Designing a minibinder against an ArpU family phage transcriptional regulator

The target was an ArpU family phage transcriptional regulator from Limosilactobacillus equigenerosi.

Target sequence: MEFLDGQQIDERGTAHNVDLFLTKDLEKALRFSGESRDGISSPQWSFEPSGGGYGNSQERRMGKVVTASNMVKAITDTIRNCDELNSKILFQCYIDEMKDWQVATKLGYTKEHFSRQIKRSALVEFADRYEVYGRFYHVYEDLHVYLA

Starting binder sequence: SNNEKRAETLYKVQQLNEEVAKKKIKELLEELKKASPKDKKEIVKQIIQAIEDFKELFEKISKRLANVLEKVKKELQ

Here is the predicted structure of the unmutated complex.
Amino acid sequence: MEFLDGQQIDERGTAHNVDLFLTKDLEKALRFSGESRDGISSPQWSFEPSGGGYGNSQERRMGKVVTASNMVKAITDTIRNCDELNSKILFQCYIDEMKDWQVATKLGYTKEHFSRQIKRSALVEFADRYEVYGRFYHVYEDLHVYLA
Amino acid sequence: SNNEKRAETLYKVQQLNEEVAKKKIKELLEELKKASPKDKKEIVKQIIQAIEDFKELFEKISKRLANVLEKVKKELQ
């Protein structure tokens, strides 16, 4: 039992973890950085990575020392890099702080289908893409929950 | 299906991992060319670390993709 790699993802648990991350950790990062959600522009949606080259030689393990500004960047780049629909869902839910039923109605989904499938899928995509952006900005933590 | 969409996402995340690693290594190689002999050792260490970080994440994503593709295969049966 030397590796747990290849263990399946608990998608419900992962989505819950990401929801907590995007509500609690983003809020803390905005406070400590002095930024606001209003300052995060609502972009024309694109699929380009927004991060610049990471040219300096800082250790990837800045430990849990998280600069608040880097976390905001990692989160926003992750959202912007998601597929177009999921990027829109995440931005509307967590940056614009629209209620789930408002987003569901706007996109033409029932509340149940949105909650159980559409939003959950977007949250799982966030976790998958955050693997790259979290590491790039030195604010990585694994947002996945694994099945036993 | 949801599993097919997730497989496509994981493939794209792997592409992003490669793009970020390539860019970082290219920048470090350019720094190495300009560096004094004293600084070269640290830059080489950083290149090796960037390669190791890429490999670790590549393996993690590949295992997730394999798991998702196994689910897609079951759906087709």

All structures and changes in binding described here were predicted computationally, and none was confirmed by measurement.

The first round changed the binder by N2R, and predicted binding was essentially unaffected. N2, at the start of the first helix, had only grazed the target's E11 and S121. The longer, positive arginine formed a salt bridge with E11, while the binder's L16 lost contact with the target's P49. The new charge pair brought no net benefit, and the starting design was kept.

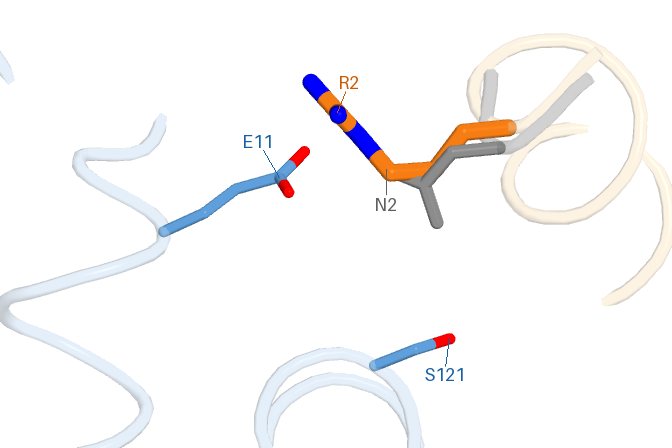
N2R beside target residues E11 and S121, with the old side chain in gray, the new one in orange and the target's residues in blue. Each close-up shows one of several predicted models, with close polar atoms joined by dashes; the text goes by what most predictions agree on, which may be fewer bonds.

With R6K and K60L together, predicted affinity fell far below that of the starting design. R6 had rested against the target's V124 and paired with D128, whereas lysine turned to E11. K60, on the second helix, had formed salt bridges with the target's E131 and D142 and a hydrogen bond to Y140. Leucine could make none of these, and the binder shifted. Losing that polar network was a plausible cause, though the two changes were not separated.

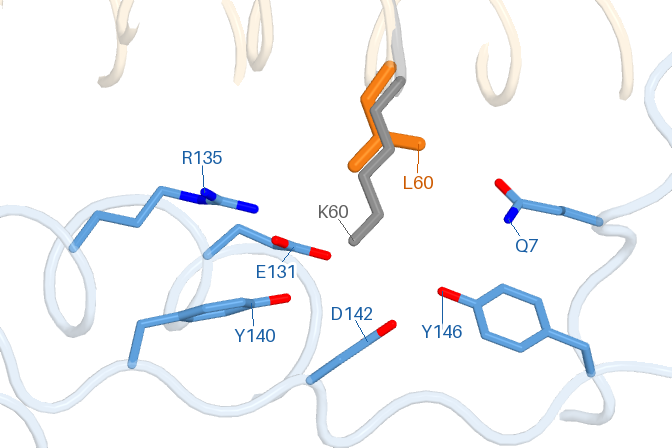
K60L with target residues Q7, E131, R135, Y140, D142 and Y146.

Given R6E and N67T, the model expected roughly unaltered binding. Glutamate gave up the arginine's contacts and sat near the target's similarly charged E11. On the second helix, threonine settled against the target's Q8, which asparagine had only brushed, and the binder's K71 also reached Q8. These gains may have offset a loss at position 6. Neither change was kept.

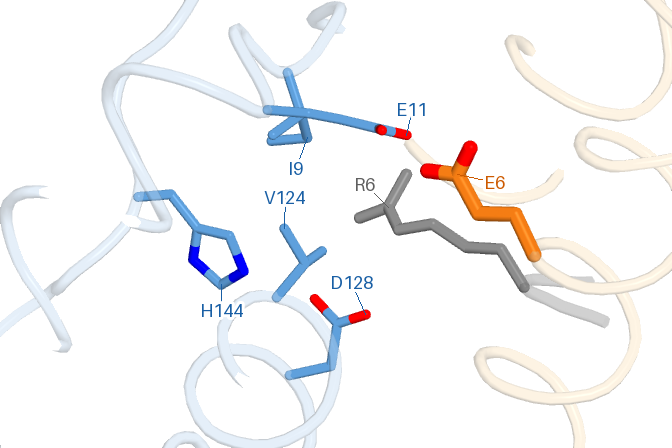
R6E with target residues I9, E11, V124, D128 and H144.

The predicted effect of L16M, E19K and N67I was positive. Isoleucine at 67 lay against the target's L4, Q7 and Q8, suggesting that a branched, nonpolar side chain suited this loop better than asparagine. Methionine at 16 kept the leucine's contact with the target's V132 but not with P49 or Y133, and position 19 had no lasting partner before or after. Credit could not be assigned to one change, and all three were carried forward as the best design so far.

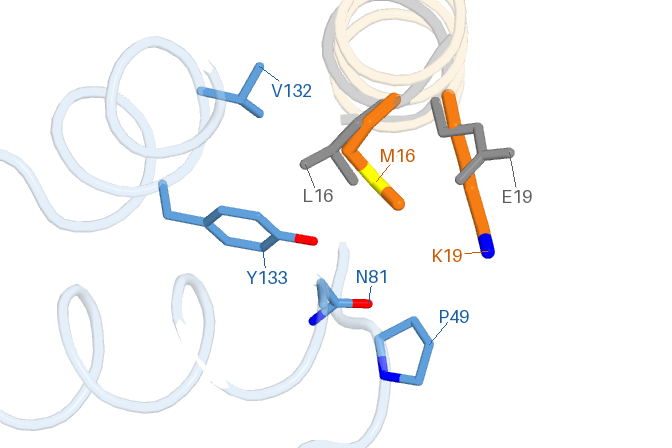
L16M and E19K with target residues P49, N81, V132 and Y133.

Next came R6L alone, and the predicted outcome was a decline. Arginine had lain along the target's I9 and V124 while pairing with D128. Leucine made only glancing contact with E11 and D128, the binder moved, and its R64 lost a salt bridge to the target's E131. Arginine apparently suited this acidic spot better than leucine, although the earlier R6E variant suggested that its salt bridge was dispensable in some settings.

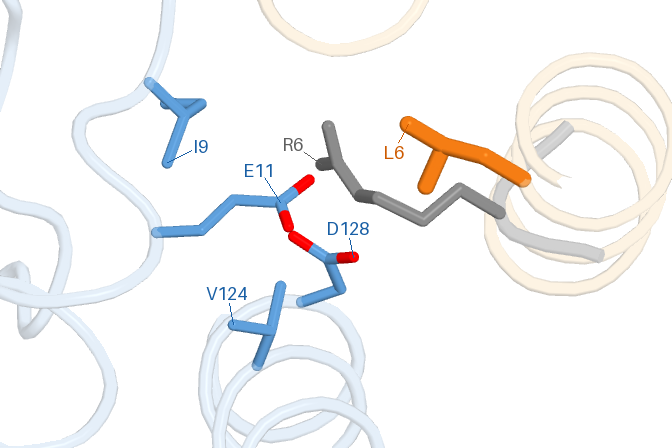
R6L with target residues I9, E11, V124 and D128.

Under E52K, the modelled interaction with the target stayed about the same. Neither side chain at this second-helix position engaged the target, which probably explained why even a charge reversal mattered so little. The change was not kept.

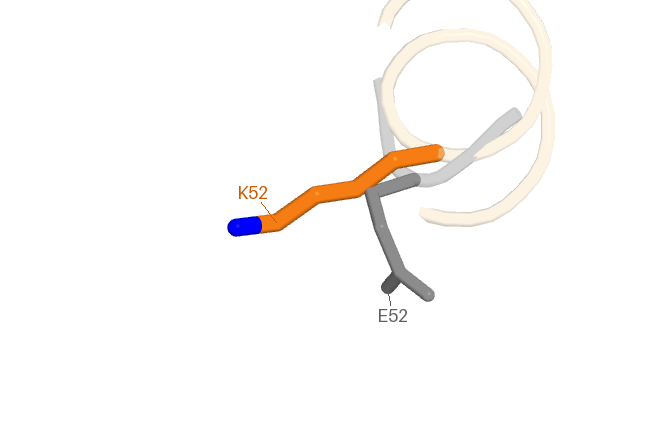
E52K, with no target residue close enough to be drawn.

For V13Y with E31D, predicted affinity was greatly diminished relative to the best design so far. The variant could not be placed reliably on the target, so its contacts were unknown. V13, on the first helix, had sat against the target's D128 and R129, while E31 had no regular partner. A bulky ring crowding the valine's space was the likelier explanation, but it remained an inference.

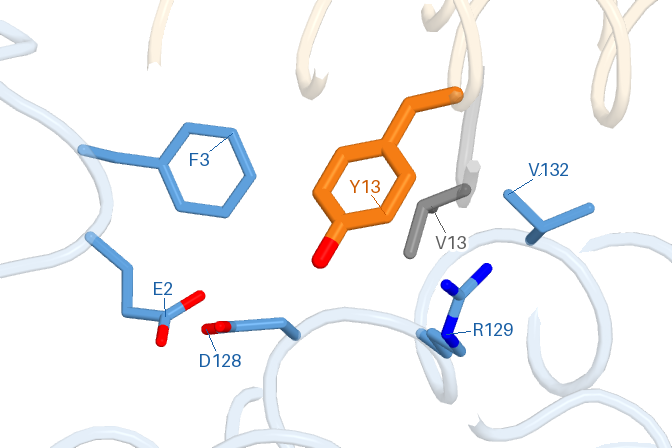
V13Y with target residues E2, F3, D128, R129 and V132.

Given E31K, the model expected no real difference in binding. Like glutamate, lysine at this first-helix position made no persistent contact with the target. The binder's R64 lost its salt bridge to the target's D128 without an evident cost. E31 was retained, and its tolerance here added to the suspicion that V13Y had caused the preceding loss.

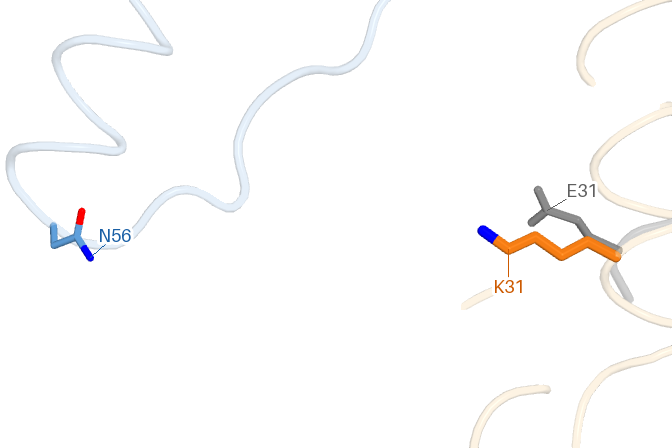
E31K with target residue N56.

The combined effect of L10E, K19S and K24A on predicted binding was strongly negative. L10 had leaned on the target's D128, and glutamate put a second negative charge beside it. The binder shifted, and its R6 left the target's I9 and V124. Where neither lysine had held a contact, S19 now met the target's F47 and hydrogen-bonded to E48, and A24 met Y54 and F136. Repulsion at position 10 may have outweighed these additions.

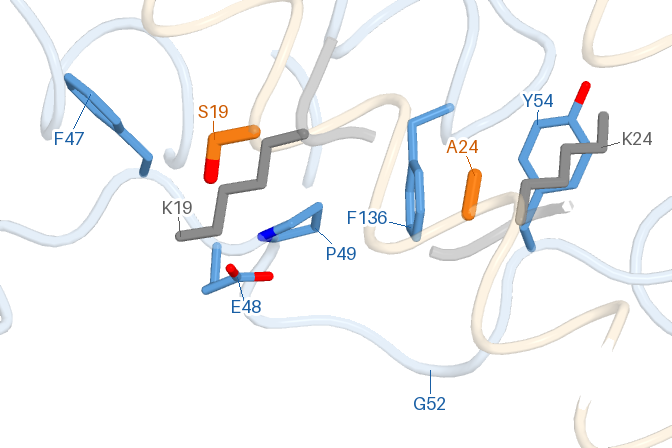
K24A and K19S with target residues F47, E48, P49, G52, Y54 and F136.

The binder then received E27D, E31R and K60R, and the predicted outcome was little change. Arginine at 60 preserved the lysine's salt bridges to the target's E131 and D142 and its hydrogen bond to Y140, as another long, positive side chain might. D27 lost a faint contact with the target's G52, and position 31 remained unengaged. The binder moved, trading some contacts elsewhere, and none of the changes was kept.

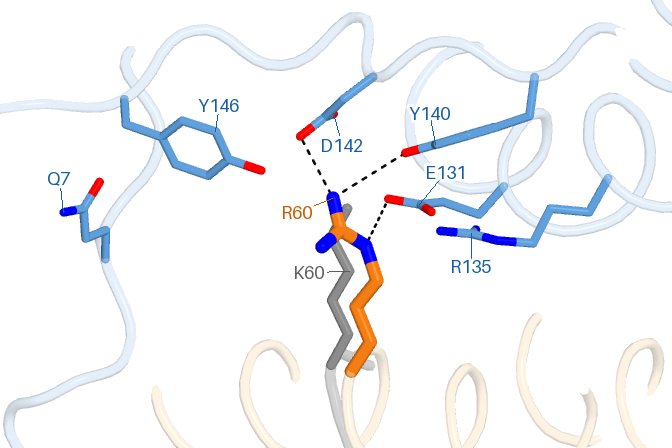
K60R with target residues Q7, E131, R135, Y140, D142 and Y146.

Under K12W, predicted binding was neither favoured nor disfavoured. The first-helix lysine had been near the target's R129, another positive residue. Tryptophan removed that potential repulsion but only skimmed R129, so its large ring seemed to find little useful surface. K12 stayed.

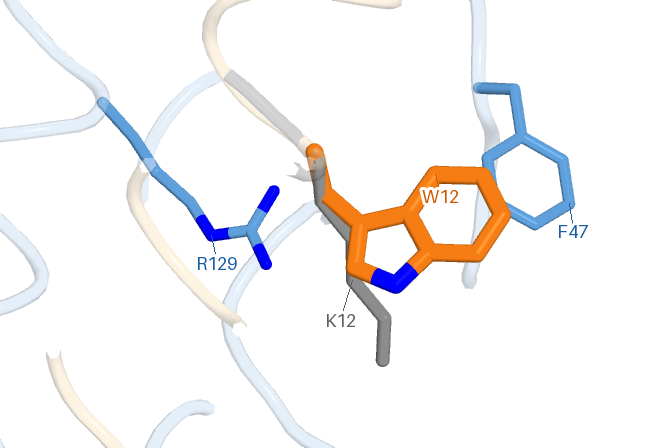
K12W with target residues F47 and R129.

With R6M, K19Y and K60R, predicted affinity dropped far below that of the best design so far. No dependable bound structure emerged. Since K60R had already appeared in a tolerated variant, suspicion fell on the other two changes. Methionine removed the charge that had paired with the target's D128, and tyrosine added bulk at a previously unengaged position, but their effects could not be disentangled.

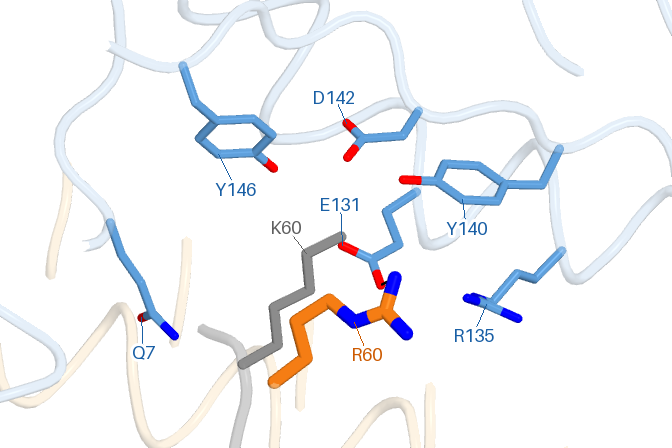
K60R with target residues Q7, E131, R135, Y140, D142 and Y146.

Given V13K, K23H and I67Y, the model expected much weaker binding. The binder adopted a different placement altogether. K13 paired with the target's D96 in place of the valine's contacts with D128 and R129. H23 grazed the target's T105, whereas lysine had grazed P49, S50 and G51, and Y67 lost the isoleucine's hold on the target's L4, Q7 and Q8. Larger residues at 13 or 67 may have fitted the original site poorly.

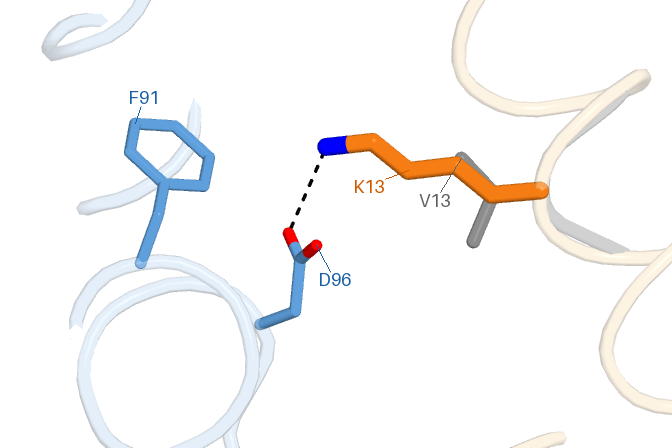
V13K with target residues F91 and D96, the old binder being laid onto the new pose.

The effect of E18K and K23L on predicted binding was positive. Leucine at 23 nestled against the target's P49 and F136, replacing the lysine's light contact with the P49 to G51 loop. The binder shifted, bringing its N17 and V20 against the target's V132, while its R6 left I9 and V124 and gained a salt bridge to E11. Position 18 stayed unengaged, so covering the two nonpolar rings was the likelier source of the gain. Both changes entered the best design so far.

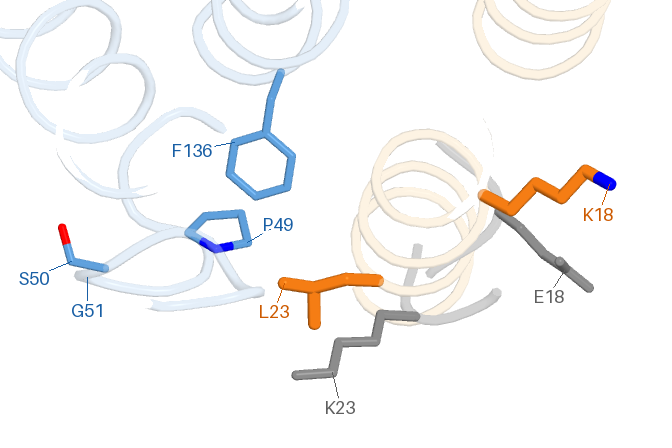
K23L and E18K with target residues P49, S50, G51 and F136.

Another round introduced E31M, L57Y and K60Y, and the predicted outcome was a steep decline. The model found no trustworthy arrangement of the complex. L57 had fitted against the target's E131, V132 and R135, and K60 had held its polar network around E131, whereas E31 had only brushed the target's S57. Two tyrosines on neighbouring helical turns may have crowded the interface as well as removing a useful charge.

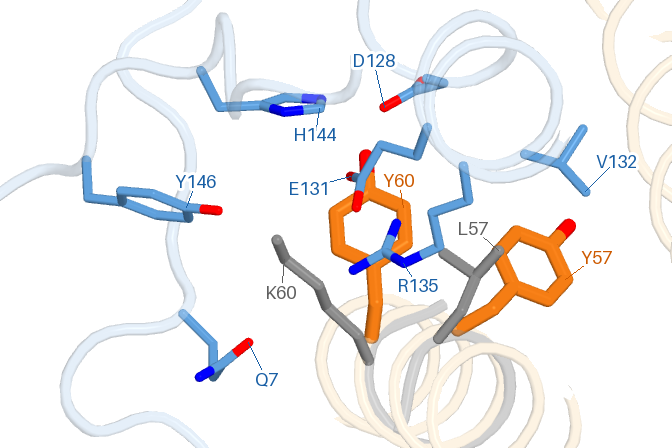
K60Y and L57Y with target residues Q7, D128, E131, V132, R135, H144 and Y146, the variant being laid onto the earlier design's pose.

Under L10E, K12E and K60F, the modelled interaction was strongly disfavoured. Again the binder's placement was too uncertain for contacts to be read. Glutamate replaced the leucine beside the target's D128, and phenylalanine could not reproduce the lysine's salt bridges to E131 and D142. K12 had been only marginally in touch with the target's R129. The result fitted earlier losses involving positions 10 and 60 without isolating either.

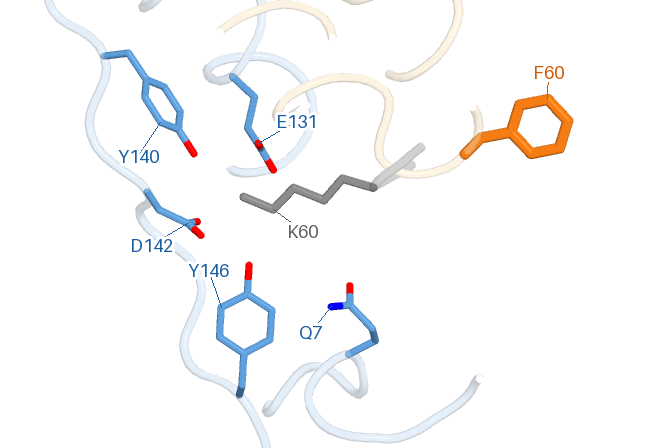
K60F with target residues Q7, E131, Y140, D142 and Y146, the variant being laid onto the earlier design's pose.

For Q14L with M16L, predicted affinity was lower than for the best design so far. Methionine at 16 had by now come to rest on the target's F47, and the restored leucine contacted V132 and Y133 instead. The binder's N17 lost the target's V132 and its V20 lost Y133, while position 14 had no stable partner in either form. The flexible methionine may have suited this arrangement better, though a cost from Q14L could not be excluded.

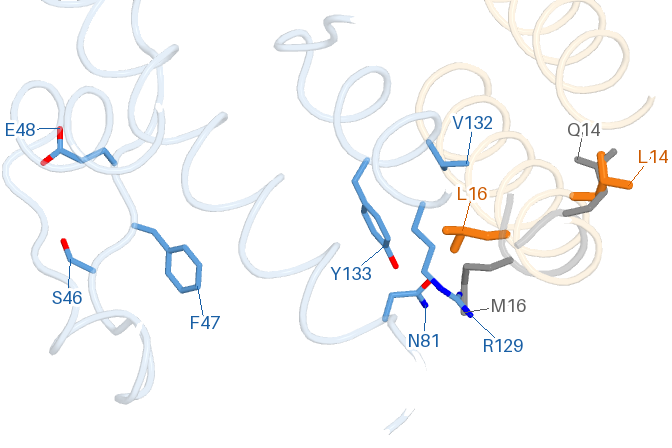
M16L and Q14L with target residues S46, F47, E48, N81, R129, V132 and Y133.

Given E27M alone, the model expected improved binding. Glutamate at this first-helix position had hydrogen-bonded to the backbone of the target's G53. Methionine instead lay against the target's F136, one helical turn along from the binder's L23. Extending the nonpolar cover over that ring was apparently worth more than the hydrogen bond, and the change was kept.

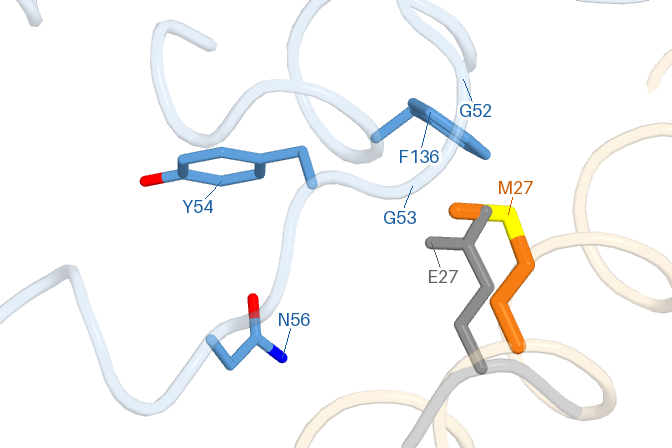
E27M with target residues G52, G53, Y54, N56 and F136.

That variant was the best design overall. It carried L16M, E18K, E19K, K23L, E27M and N67I, and it was predicted to bind far better than the starting design, with a confidently modelled interface.

Final binder sequence: SNNEKRAETLYKVQQMNKKVAKLKIKMLLEELKKASPKDKKEIVKQIIQAIEDFKELFEKISKRLAIVLEKVKKELQ

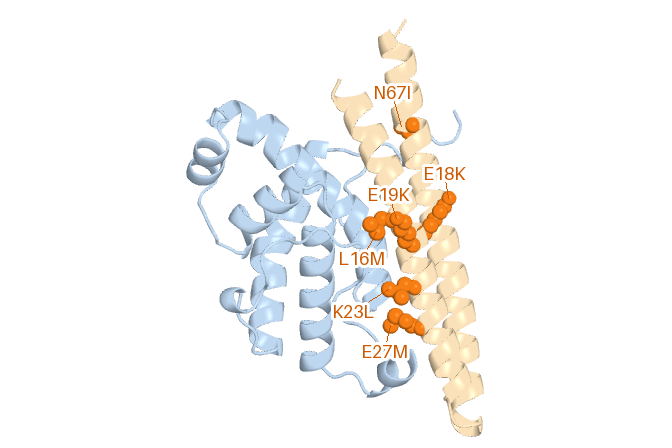
The whole final complex, with the target in pale blue, the binder in pale orange and the side chains that differ from the start as orange spheres.

Taken together, the predictions favoured nonpolar cover for the target's F47, P49, V132, Y133 and F136, supplied by the binder's M16, V20, L23 and M27, with L57 also against V132. They favoured isoleucine at 67 beside the target's L4, Q7 and Q8, and modest nonpolar residues at 10 and 13 against D128 and R129. Of the retained changes, only E27M was tested alone.

At the target's acidic residues, the predictions favoured long, positive side chains. Lysine or arginine at binder position 60 reached E131 and D142, and arginine at 6 paired with E11 and D128, although it was not always required. The binder's R64 bridged D128 and E131 and hydrogen-bonded to H144 and Y146, but was never varied. Charge mattered little at binder positions 31 and 52, away from the main contacts.

The substitutions to avoid, as far as combined changes could show, were glutamate at 10, large residues at 13, tyrosine at 57 and uncharged residues at 60, all of which appeared only in variants predicted to bind far worse. Leucine at 6 lowered predicted binding on its own.